The target is a DUF4224 domain-containing protein from Pseudomonadota.

Target sequence: MLFLSSDELQELTGFKLASRQCIWLTDHAYPYDTNHSGKPKVLRSFLEQRLCPSITSIQGFEEPNFAALR

Starting antibody Fv, numbered sequentially along each chain (H: heavy, L: light; unprefixed residues are the target's): VH: QVQLQESGPGLVKPSETLSLTCTVSGGSISSGNDRWGWIRQPPGKGLEWIGSIIDARTTNYNPSLKSRVTISVDTSKNQFSLKMNSMTAADTAVYYCARRDSDYDYDDDPDGGYGFEYWGQGTLVTVSS VL: QSALTQPPSVSGAPGQRVAISCTGSSAKVLIGYDVHWYQQLPRTAPKLLIYGNDVRPSGVPDRFSGSQSGTSASLVITGLQPEDEADYFCQSFDVSRKQRVFGTGTKVTVL

Structure prediction before any mutation:
């Protein structure tokens, strides 16, 4: 799934209500967009990178792409 | 019980950086889920939220100010700070530090959080050439 | 344009009822989001008066009450007293701007 499910959002934020999820996500610096009913959409990949930064951050700091593009 | 006091310069020249400190007493800044923030009020005008810091590390800023604002914590001094770069006359305001209690028992509180319960006295910052 | 609009002023005689509206500028402001109210006496910091739309913190008299419906919230003061003369601000969350927003403020005058 590209986006976290409703159950995964509730597990992450501790809130069932979309408005409280959005406030929590904002306060915790998660990027999200809202759909037409006001429900937050959070990328699974962002959550995985944030919660397991030792793997993803090491790849990001290595950034061989920048060296290749110079 | 918890008390907040702003300190810093009252006068800042245009283009310079404002640096304010909020000293917390009657409680620990490093405890739990409390949220610490900065709010300002131009003289005779309304309130504007600047930003907050939670868990002594995670910052969130007003998007219109984000490019020039930094909030940080010094737990050893029980203080948190505001830096705001590139000050202009439009930044003249009373600056307040404040605390919002966290809702650490989410399941039992249907509102999910509180407003800002504790405020400092405020410090006037004037930006003048 | 302000995300939360309040009347600039309201007035009443002692003992009367006054109401202060707080209106969101769009459907993403106020609908589904809690409103908090602050009282600011002259030359003092704001003080939390109502949180979570309608909850009074300890020490706030029961003549203050809040409500929220649709894109609008209301603070009501019954039995108006001279010490209620102050500025009142609503506050909520603007999800489209991802920020906390304060209302434009209302001056309450006791006649």
């Amino acid at each position: 799934m590209l986006f976290l499910s409703s159950d995964e959002l509730q597990e992450l934020t501790g809130f069932k209500l979309a408005s409280r999820q959005c406030i929590w996500l904002t306060d915790h610096a998660y990027p999200y967009d809202t759909n037409h009913s006001g429900k937050p959409k959070v990328l699974r990949s962002f959550l995985e990178q944030r919660l397991c930064p030792s793997i993803t951050s090491i790849q990001g700091f290595e950034e061989p792409n920048f060296a290749a593009l110079r | 019980q918890v008390q907040l006091q702003e300190s810093g310069p009252g006068l800042v020249k245009p283009s310079e950086t404002l640096s304010l400190t909020c000293t917390v007493s009657g409680g620990s800044i490093s405890s739990g889920n409390d949220r610490w923030g900065w709010i300002r009020q131009p003289p005779g005008k309304g309130l504007e939220w600047i930003g907050s810091i939670i868990d002594a590390r995670t910052t969130n800023y007003n998007p219109s100010l984000k490019s020039r604002v930094t909030i940080s914590v010094d737990t050893s001094k029980n203080q948190f700070s505001l830096k705001m770069n590139s000050m202009t006359a439009a930044d003249t305001a009373v600056y307040y530090c404040a605390r919002r209690d966290s809702d650490y028992d989410y399941d039992d509180d249907p509102d999910g959080g509180y407003g800002f319960e504790y405020w400092g006295q405020g410090t006037l910052v004037t930006v003048s050439s | 344009q302000s995300a939360l609009t309040q009347p600039p002023s309201v007035s009443g005689a002692p003992g009367q009822r006054v109401a202060i509206s707080c209106t969101g500028s769009s459907a993403k402001v106020l609908i589904g989001y809690d409103v908090h109210w602050y009282q600011q006496l002259p030359r003092t910091a704001p003080k939390l008066l109502i949180y979570g739309n309608d909850v009074r913190p300890s020490g706030v008299p029961d003549r203050f009450s809040g409500s929220q419906s649709g894109t609008s919230a209301s603070l009501v003061i019954t039995g108006l007293q001279p010490e209620d003369e102050a500025d009142y601000f609503c506050q909520s969350f603007d999800v489209s701007r991802k920020q906390r927003v304060f209302g434009t403020g209302t001056k309450v005058t006791v006649l």

All structures and binding effects here come from computation, not measurement.

## H:Gly112 and L:Phe93

This mutant changes H:Gly112, which grazes target Arg20, to Tyr, and L:Phe93, which rests on Ile23 and Thr26 from CDR-L3, to Met. It is predicted to bind far more weakly than the starting design, which remains the current lead. No reliable pose emerges. Flexible Met may substitute poorly for a flat ring, though Tyr could also be responsible.

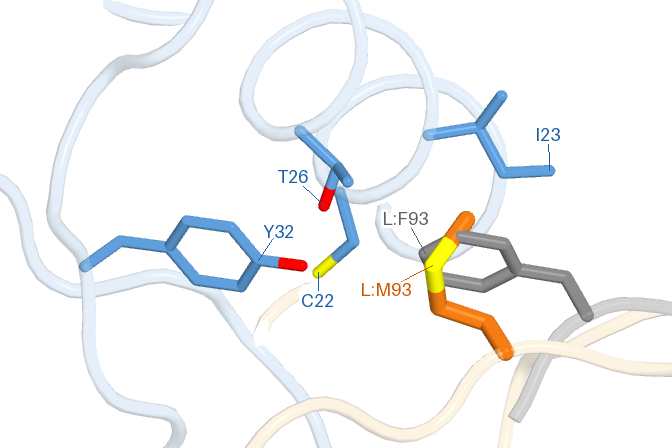
L:Phe93 to Met near target Ile23 and Thr26, with the old side chain gray, the new orange and target residues blue. These views use one predicted model apiece and draw its polar contacts as dashes; the discussion ignores those that don't recur across predictions.

## H:Arg35 and L:Phe93

H:Arg35, brushing His28 from CDR-H1, goes to Gly, and L:Phe93 to His. The pair is predicted to be very harmful, and the complex cannot be placed confidently. His keeps a ring but may be too polar for Ile23; Gly removes an entire charged side chain.

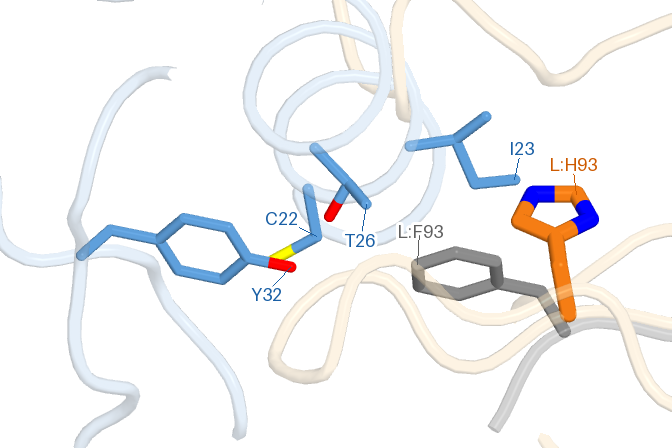
L:Phe93 to His, overlaid on the earlier pose, near target Ile23 and Thr26.

## H:Asn60 and L:Phe93

H:Asn60 to Thr alters a CDR-H2 residue lying against Thr26, and comes with L:Phe93 to Val. The mutant underperforms badly in silico, again without a dependable pose. Val is hydrophobic but perhaps too short to span Ile23 and Thr26.

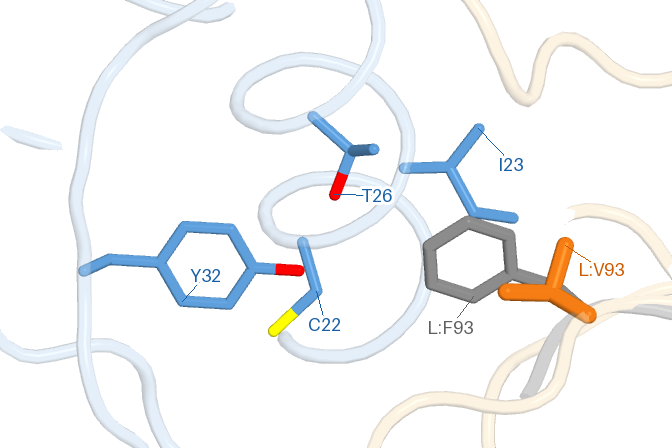
L:Phe93 to Val, overlaid on the earlier pose, near target Ile23 and Thr26.

## H:Thr58 and H:Tyr106

H:Thr58, against His28 in CDR-H2, becomes Gln, while H:Tyr106, skimming Gly14 in CDR-H3, becomes Met. Together they are predicted to diminish binding. Both new residues keep the same contacts, so the structure offers no clear explanation.

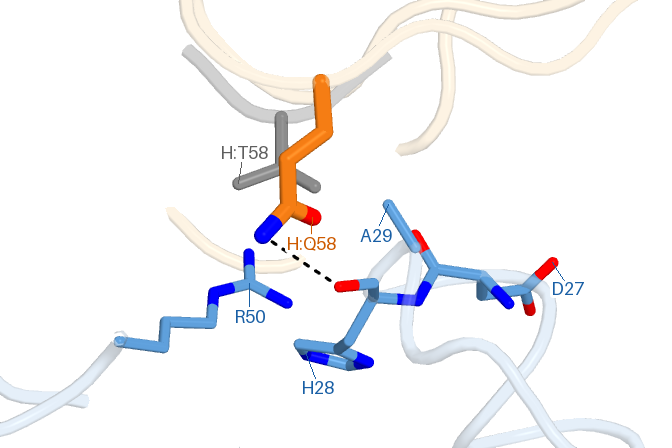
H:Thr58 to Gln near target Asp27 and His28.

## H:Pro110 and H:Gly112

Both CDR-H3 residues become Asp. H:Pro110 hydrogen-bonds to Arg20 through its backbone, whereas H:Gly112 only grazes it. The change is predicted to be harmless but no improvement, so the current lead stays. H:Asp110 loses the hydrogen bond while H:Asp112 settles against Arg20, and these effects may cancel.

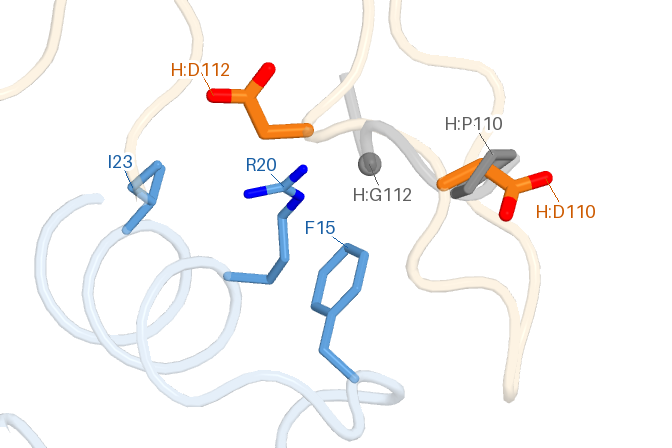
H:Pro110 to Asp and H:Gly112 to Asp near target Phe15, Arg20 and Ile23.

## H:Gly112 and L:Val95

H:Gly112 to Tyr is now paired with L:Val95 to Met, at a CDR-L3 position touching Cys22 and target Tyr32. Binding is predicted to weaken. L:Met95 keeps those contacts and reaches Thr34, but H:Tyr112 finds no lasting partner. A bulky residue may disturb CDR-H3, or Met may fit less snugly than Val.

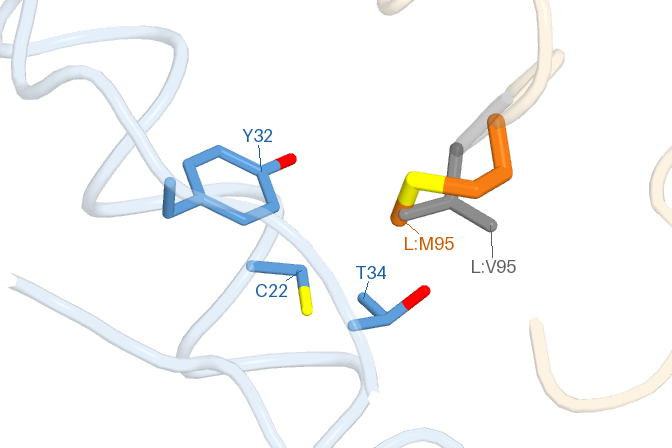
L:Val95 to Met near target Cys22, Tyr32 and Thr34.

## H:Asp55 and H:Gly112

H:Asp55, at the edge of His28, goes to Gly, and H:Gly112, beside Arg20, to Met. This mutant underperforms the current lead in silico. Neither new residue holds a contact. H:Asn60 now touches Asp27, but the salt bridge from H:Arg100 to Asp27 disappears, a plausible cost that suggests the loops have shifted.

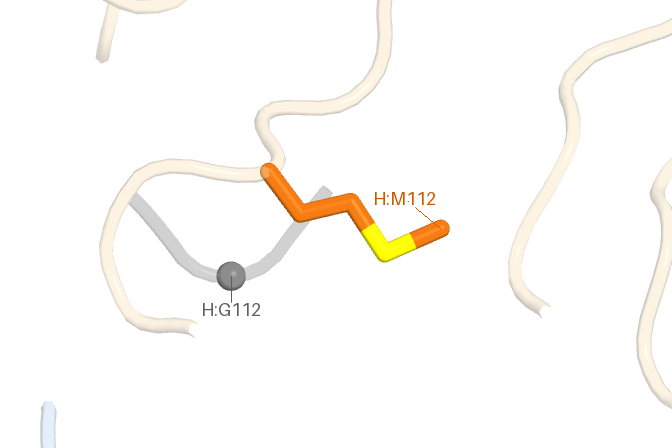
H:Gly112 to Met, with the old binder overlaid on the new pose and no target residue close enough to draw.

## L:Gly32 and L:Tyr33

In CDR-L1, L:Gly32 hydrogen-bonds to Ser19 through its backbone, and L:Tyr33 covers Ser19 and Ile23. They become Ile and Leu, respectively. The substitutions are predicted to diminish binding sharply, leaving no credible pose. A branched residue may strain the loop where Gly sat, and Leu lacks the broad face of Tyr.

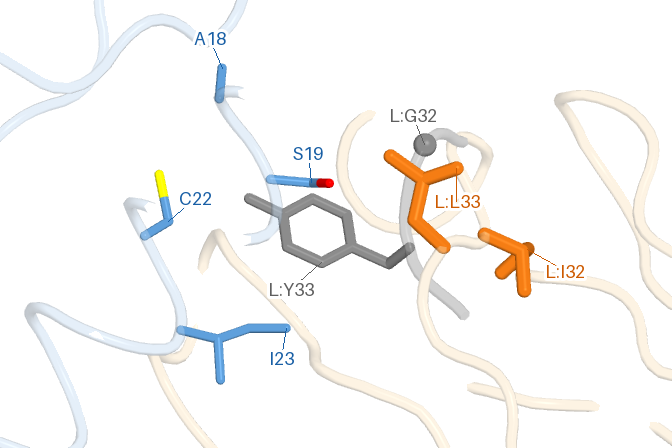
L:Gly32 to Ile and L:Tyr33 to Leu near target Ser19 and Ile23.

## L:Gly32 and L:Tyr33 again

The same residues facing Ser19 change differently: L:Gly32 to Leu and L:Tyr33 to Asn. This version is predicted to bind more weakly than the current lead. L:Leu32 takes over the packing on Ser19 and Ile23, but the backbone hydrogen bond is gone and L:Asn33 disengages. Leu apparently compensates only in part.

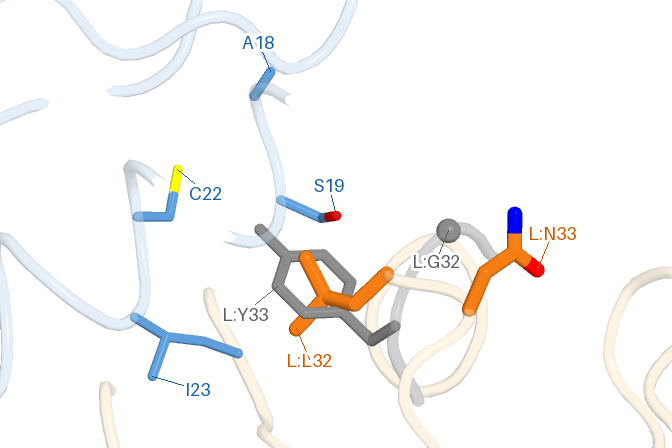
L:Gly32 to Leu and L:Tyr33 to Asn near target Ser19 and Ile23.

## H:Arg57 and H:Asn60

H:Arg57, which has no stable contact, and H:Asn60, on Thr26, both become Leu. The combination is predicted to be harmful. H:Leu57 stays clear of the target and H:Leu60 touches Thr26 and Asp27, while H:Thr58 loses His28. Leu may suit this polar patch poorly and displace CDR-H2.

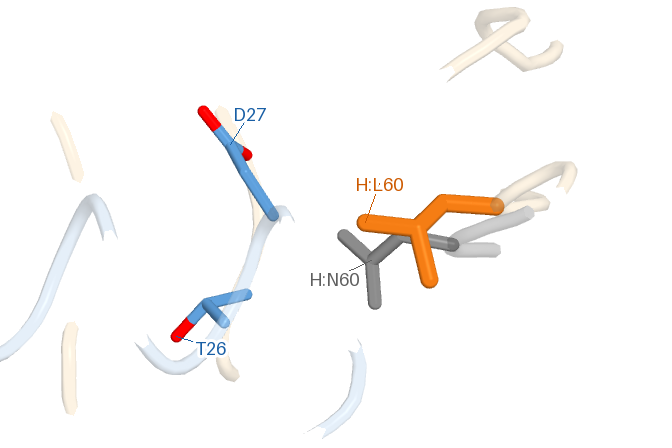
H:Asn60 to Leu near target Thr26 and Asp27.

## H:Asp108 and L:Arg100

H:Asp108, a CDR-H3 residue without a persistent contact, becomes Glu. L:Arg100, salt-bridged to Asp27 from CDR-L3, becomes Phe. The mutant is predicted to bind more tightly and becomes the current lead, carrying both substitutions forward. H:Glu108 still makes no stable contact, whereas L:Phe100 lies against Ile23. Burying that hydrophobic side chain probably outweighs the lost salt bridge, especially with H:Arg100 available to Asp27, though neither substitution is tested alone.

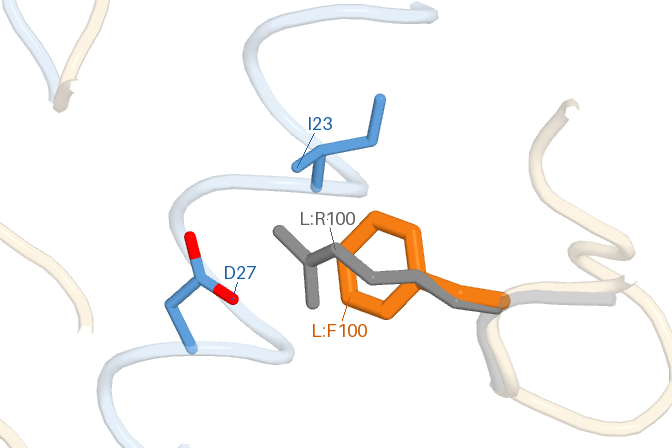
L:Arg100 to Phe near target Ile23 and Asp27.

## H:Ile54 and L:Phe93

On this new background, H:Ile54, against His28 in CDR-H2, and L:Phe93, on Ile23 and Thr26, both go to Met. Predicted binding falls steeply, and no pose is trustworthy. The added L:Phe100 does not rescue this pair, which may lose shape complementarity at either site.

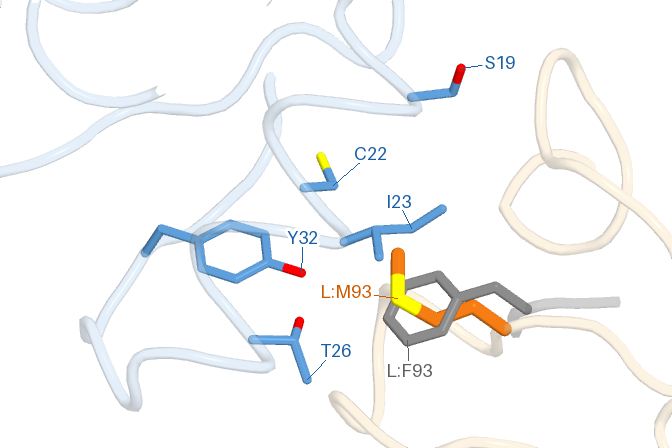
L:Phe93 to Met near target Cys22, Ile23 and Thr26.

## H:Pro110 and L:Phe93

H:Pro110, whose backbone bonds to Arg20, changes to Arg, and L:Phe93 to Ile. In silico, the mutant underperforms by a wide margin, with its placement uncertain. The new Arg could repel Arg20, and Ile supplies hydrophobicity without the ring's shape.

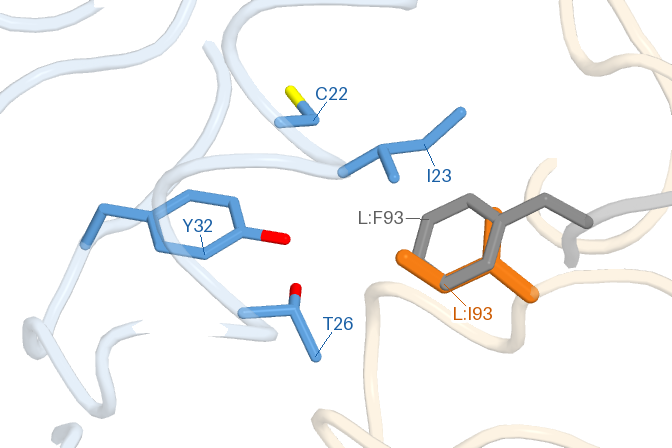
L:Phe93 to Ile near target Ile23 and Thr26.

## H:Thr58 and H:Asn60

H:Thr58, on His28, becomes Ile, and H:Asn60, on Thr26, becomes Ser. The pair is predicted to boost binding, and both substitutions join the current lead. H:Ile58 stays against His28, while H:Ser60 hydrogen-bonds to the Thr26 backbone and touches Asp27. Ile keeps the branching of Thr with more nonpolar surface, and the small Ser probably fits where Leu would crowd. Their separate contributions are unknown.

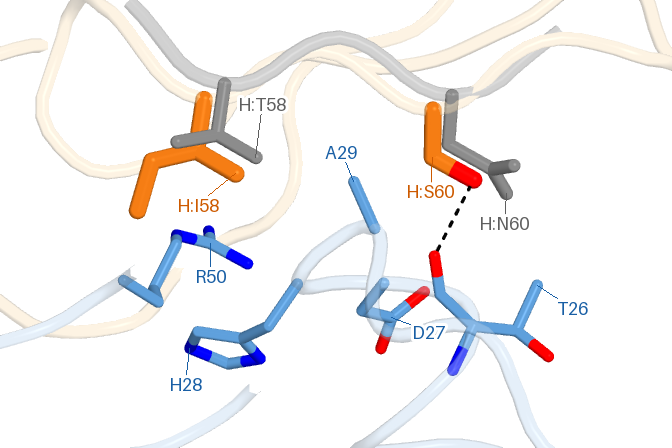
H:Thr58 to Ile and H:Asn60 to Ser near target Thr26, Asp27 and His28.

## L:Tyr33 and L:Phe93

L:Tyr33 to Phe and L:Phe93 to Ser alter two rings that share Ile23. The result is predicted to be severely harmful, with no convincing pose. Losing the L:Phe93 ring seems the likelier cause, given the earlier mutants, but the Tyr hydroxyl may matter too.

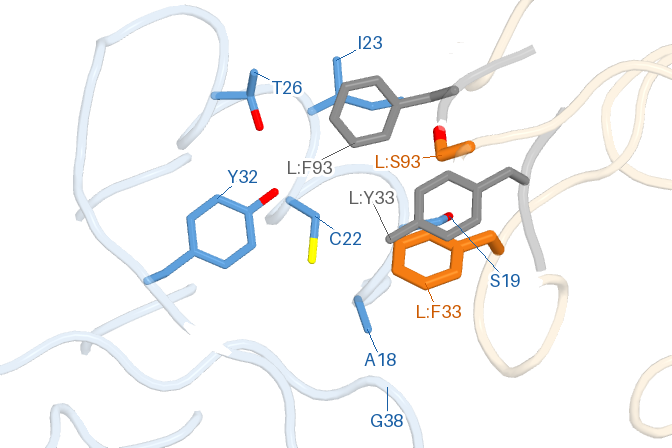
L:Tyr33 to Phe and L:Phe93 to Ser near target Ser19, Ile23 and Thr26.

## L:Gly32 and L:Lys98

L:Gly32, bonded to Ser19, goes to Tyr. L:Lys98, which lies along target Tyr32 and hydrogen-bonds to its backbone, goes to Arg. The mutant is predicted to bind more weakly than the current lead. All those interactions survive, so the contacts do not account for the loss.

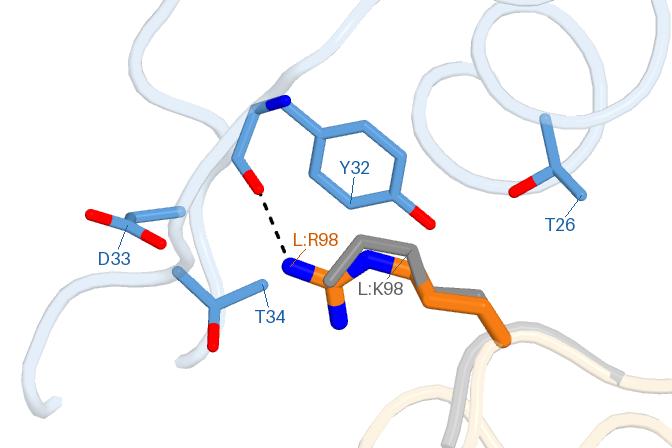
L:Lys98 to Arg near target Thr26, Tyr32 and Thr34.

## What this target wants

The best design combines H:Thr58 to Ile, H:Asn60 to Ser, H:Asp108 to Glu and L:Arg100 to Phe. It is predicted to bind far more tightly than the start, with moderate confidence in the interface.

Final sequence: VH: QVQLQESGPGLVKPSETLSLTCTVSGGSISSGNDRWGWIRQPPGKGLEWIGSIIDARITSYNPSLKSRVTISVDTSKNQFSLKMNSMTAADTAVYYCARRDSDYDYDEDPDGGYGFEYWGQGTLVTVSS VL: QSALTQPPSVSGAPGQRVAISCTGSSAKVLIGYDVHWYQQLPRTAPKLLIYGNDVRPSGVPDRFSGSQSGTSASLVITGLQPEDEADYFCQSFDVSRKQFVFGTGTKVTVL

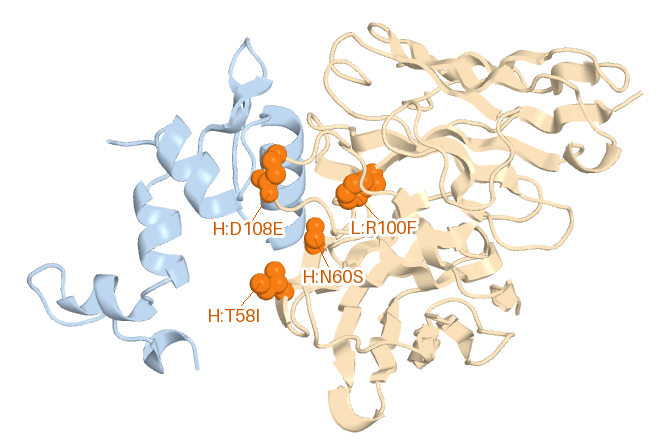
The final complex, with the target pale blue, the binder pale orange and side chains differing from the start as orange spheres.

The predictions favor aromatic rings around Ile23 on the target helix: L:Tyr33, L:Phe93 and L:Phe100. Every mutant replacing L:Phe93 fares far worse, although each carries a second substitution.

Further along that helix, they favor branched hydrophobic H:Ile54 and H:Ile58 on His28, a small hydrogen-bonding H:Ser60 at the Thr26 backbone, and positive charge at Asp27, where H:Arg35 and H:Arg100 both form salt bridges in the final model.

At the margins, compact L:Val95 meets Cys22 and target Tyr32, L:Lys98 bonds to the Tyr32 backbone, and the L:Gly32 backbone holds Ser19. CDR-H3 engages Arg20 through the backbones of H:Pro110 and H:Asp111, Gln10 and Gly14 through H:Asp107, and Phe15 through H:Tyr114.

As far as paired substitutions can show, the predictions favor preserving the light-chain rings and the H:Arg100 salt bridge, and avoiding bulky replacements for L:Gly32, H:Asn60 or H:Gly112.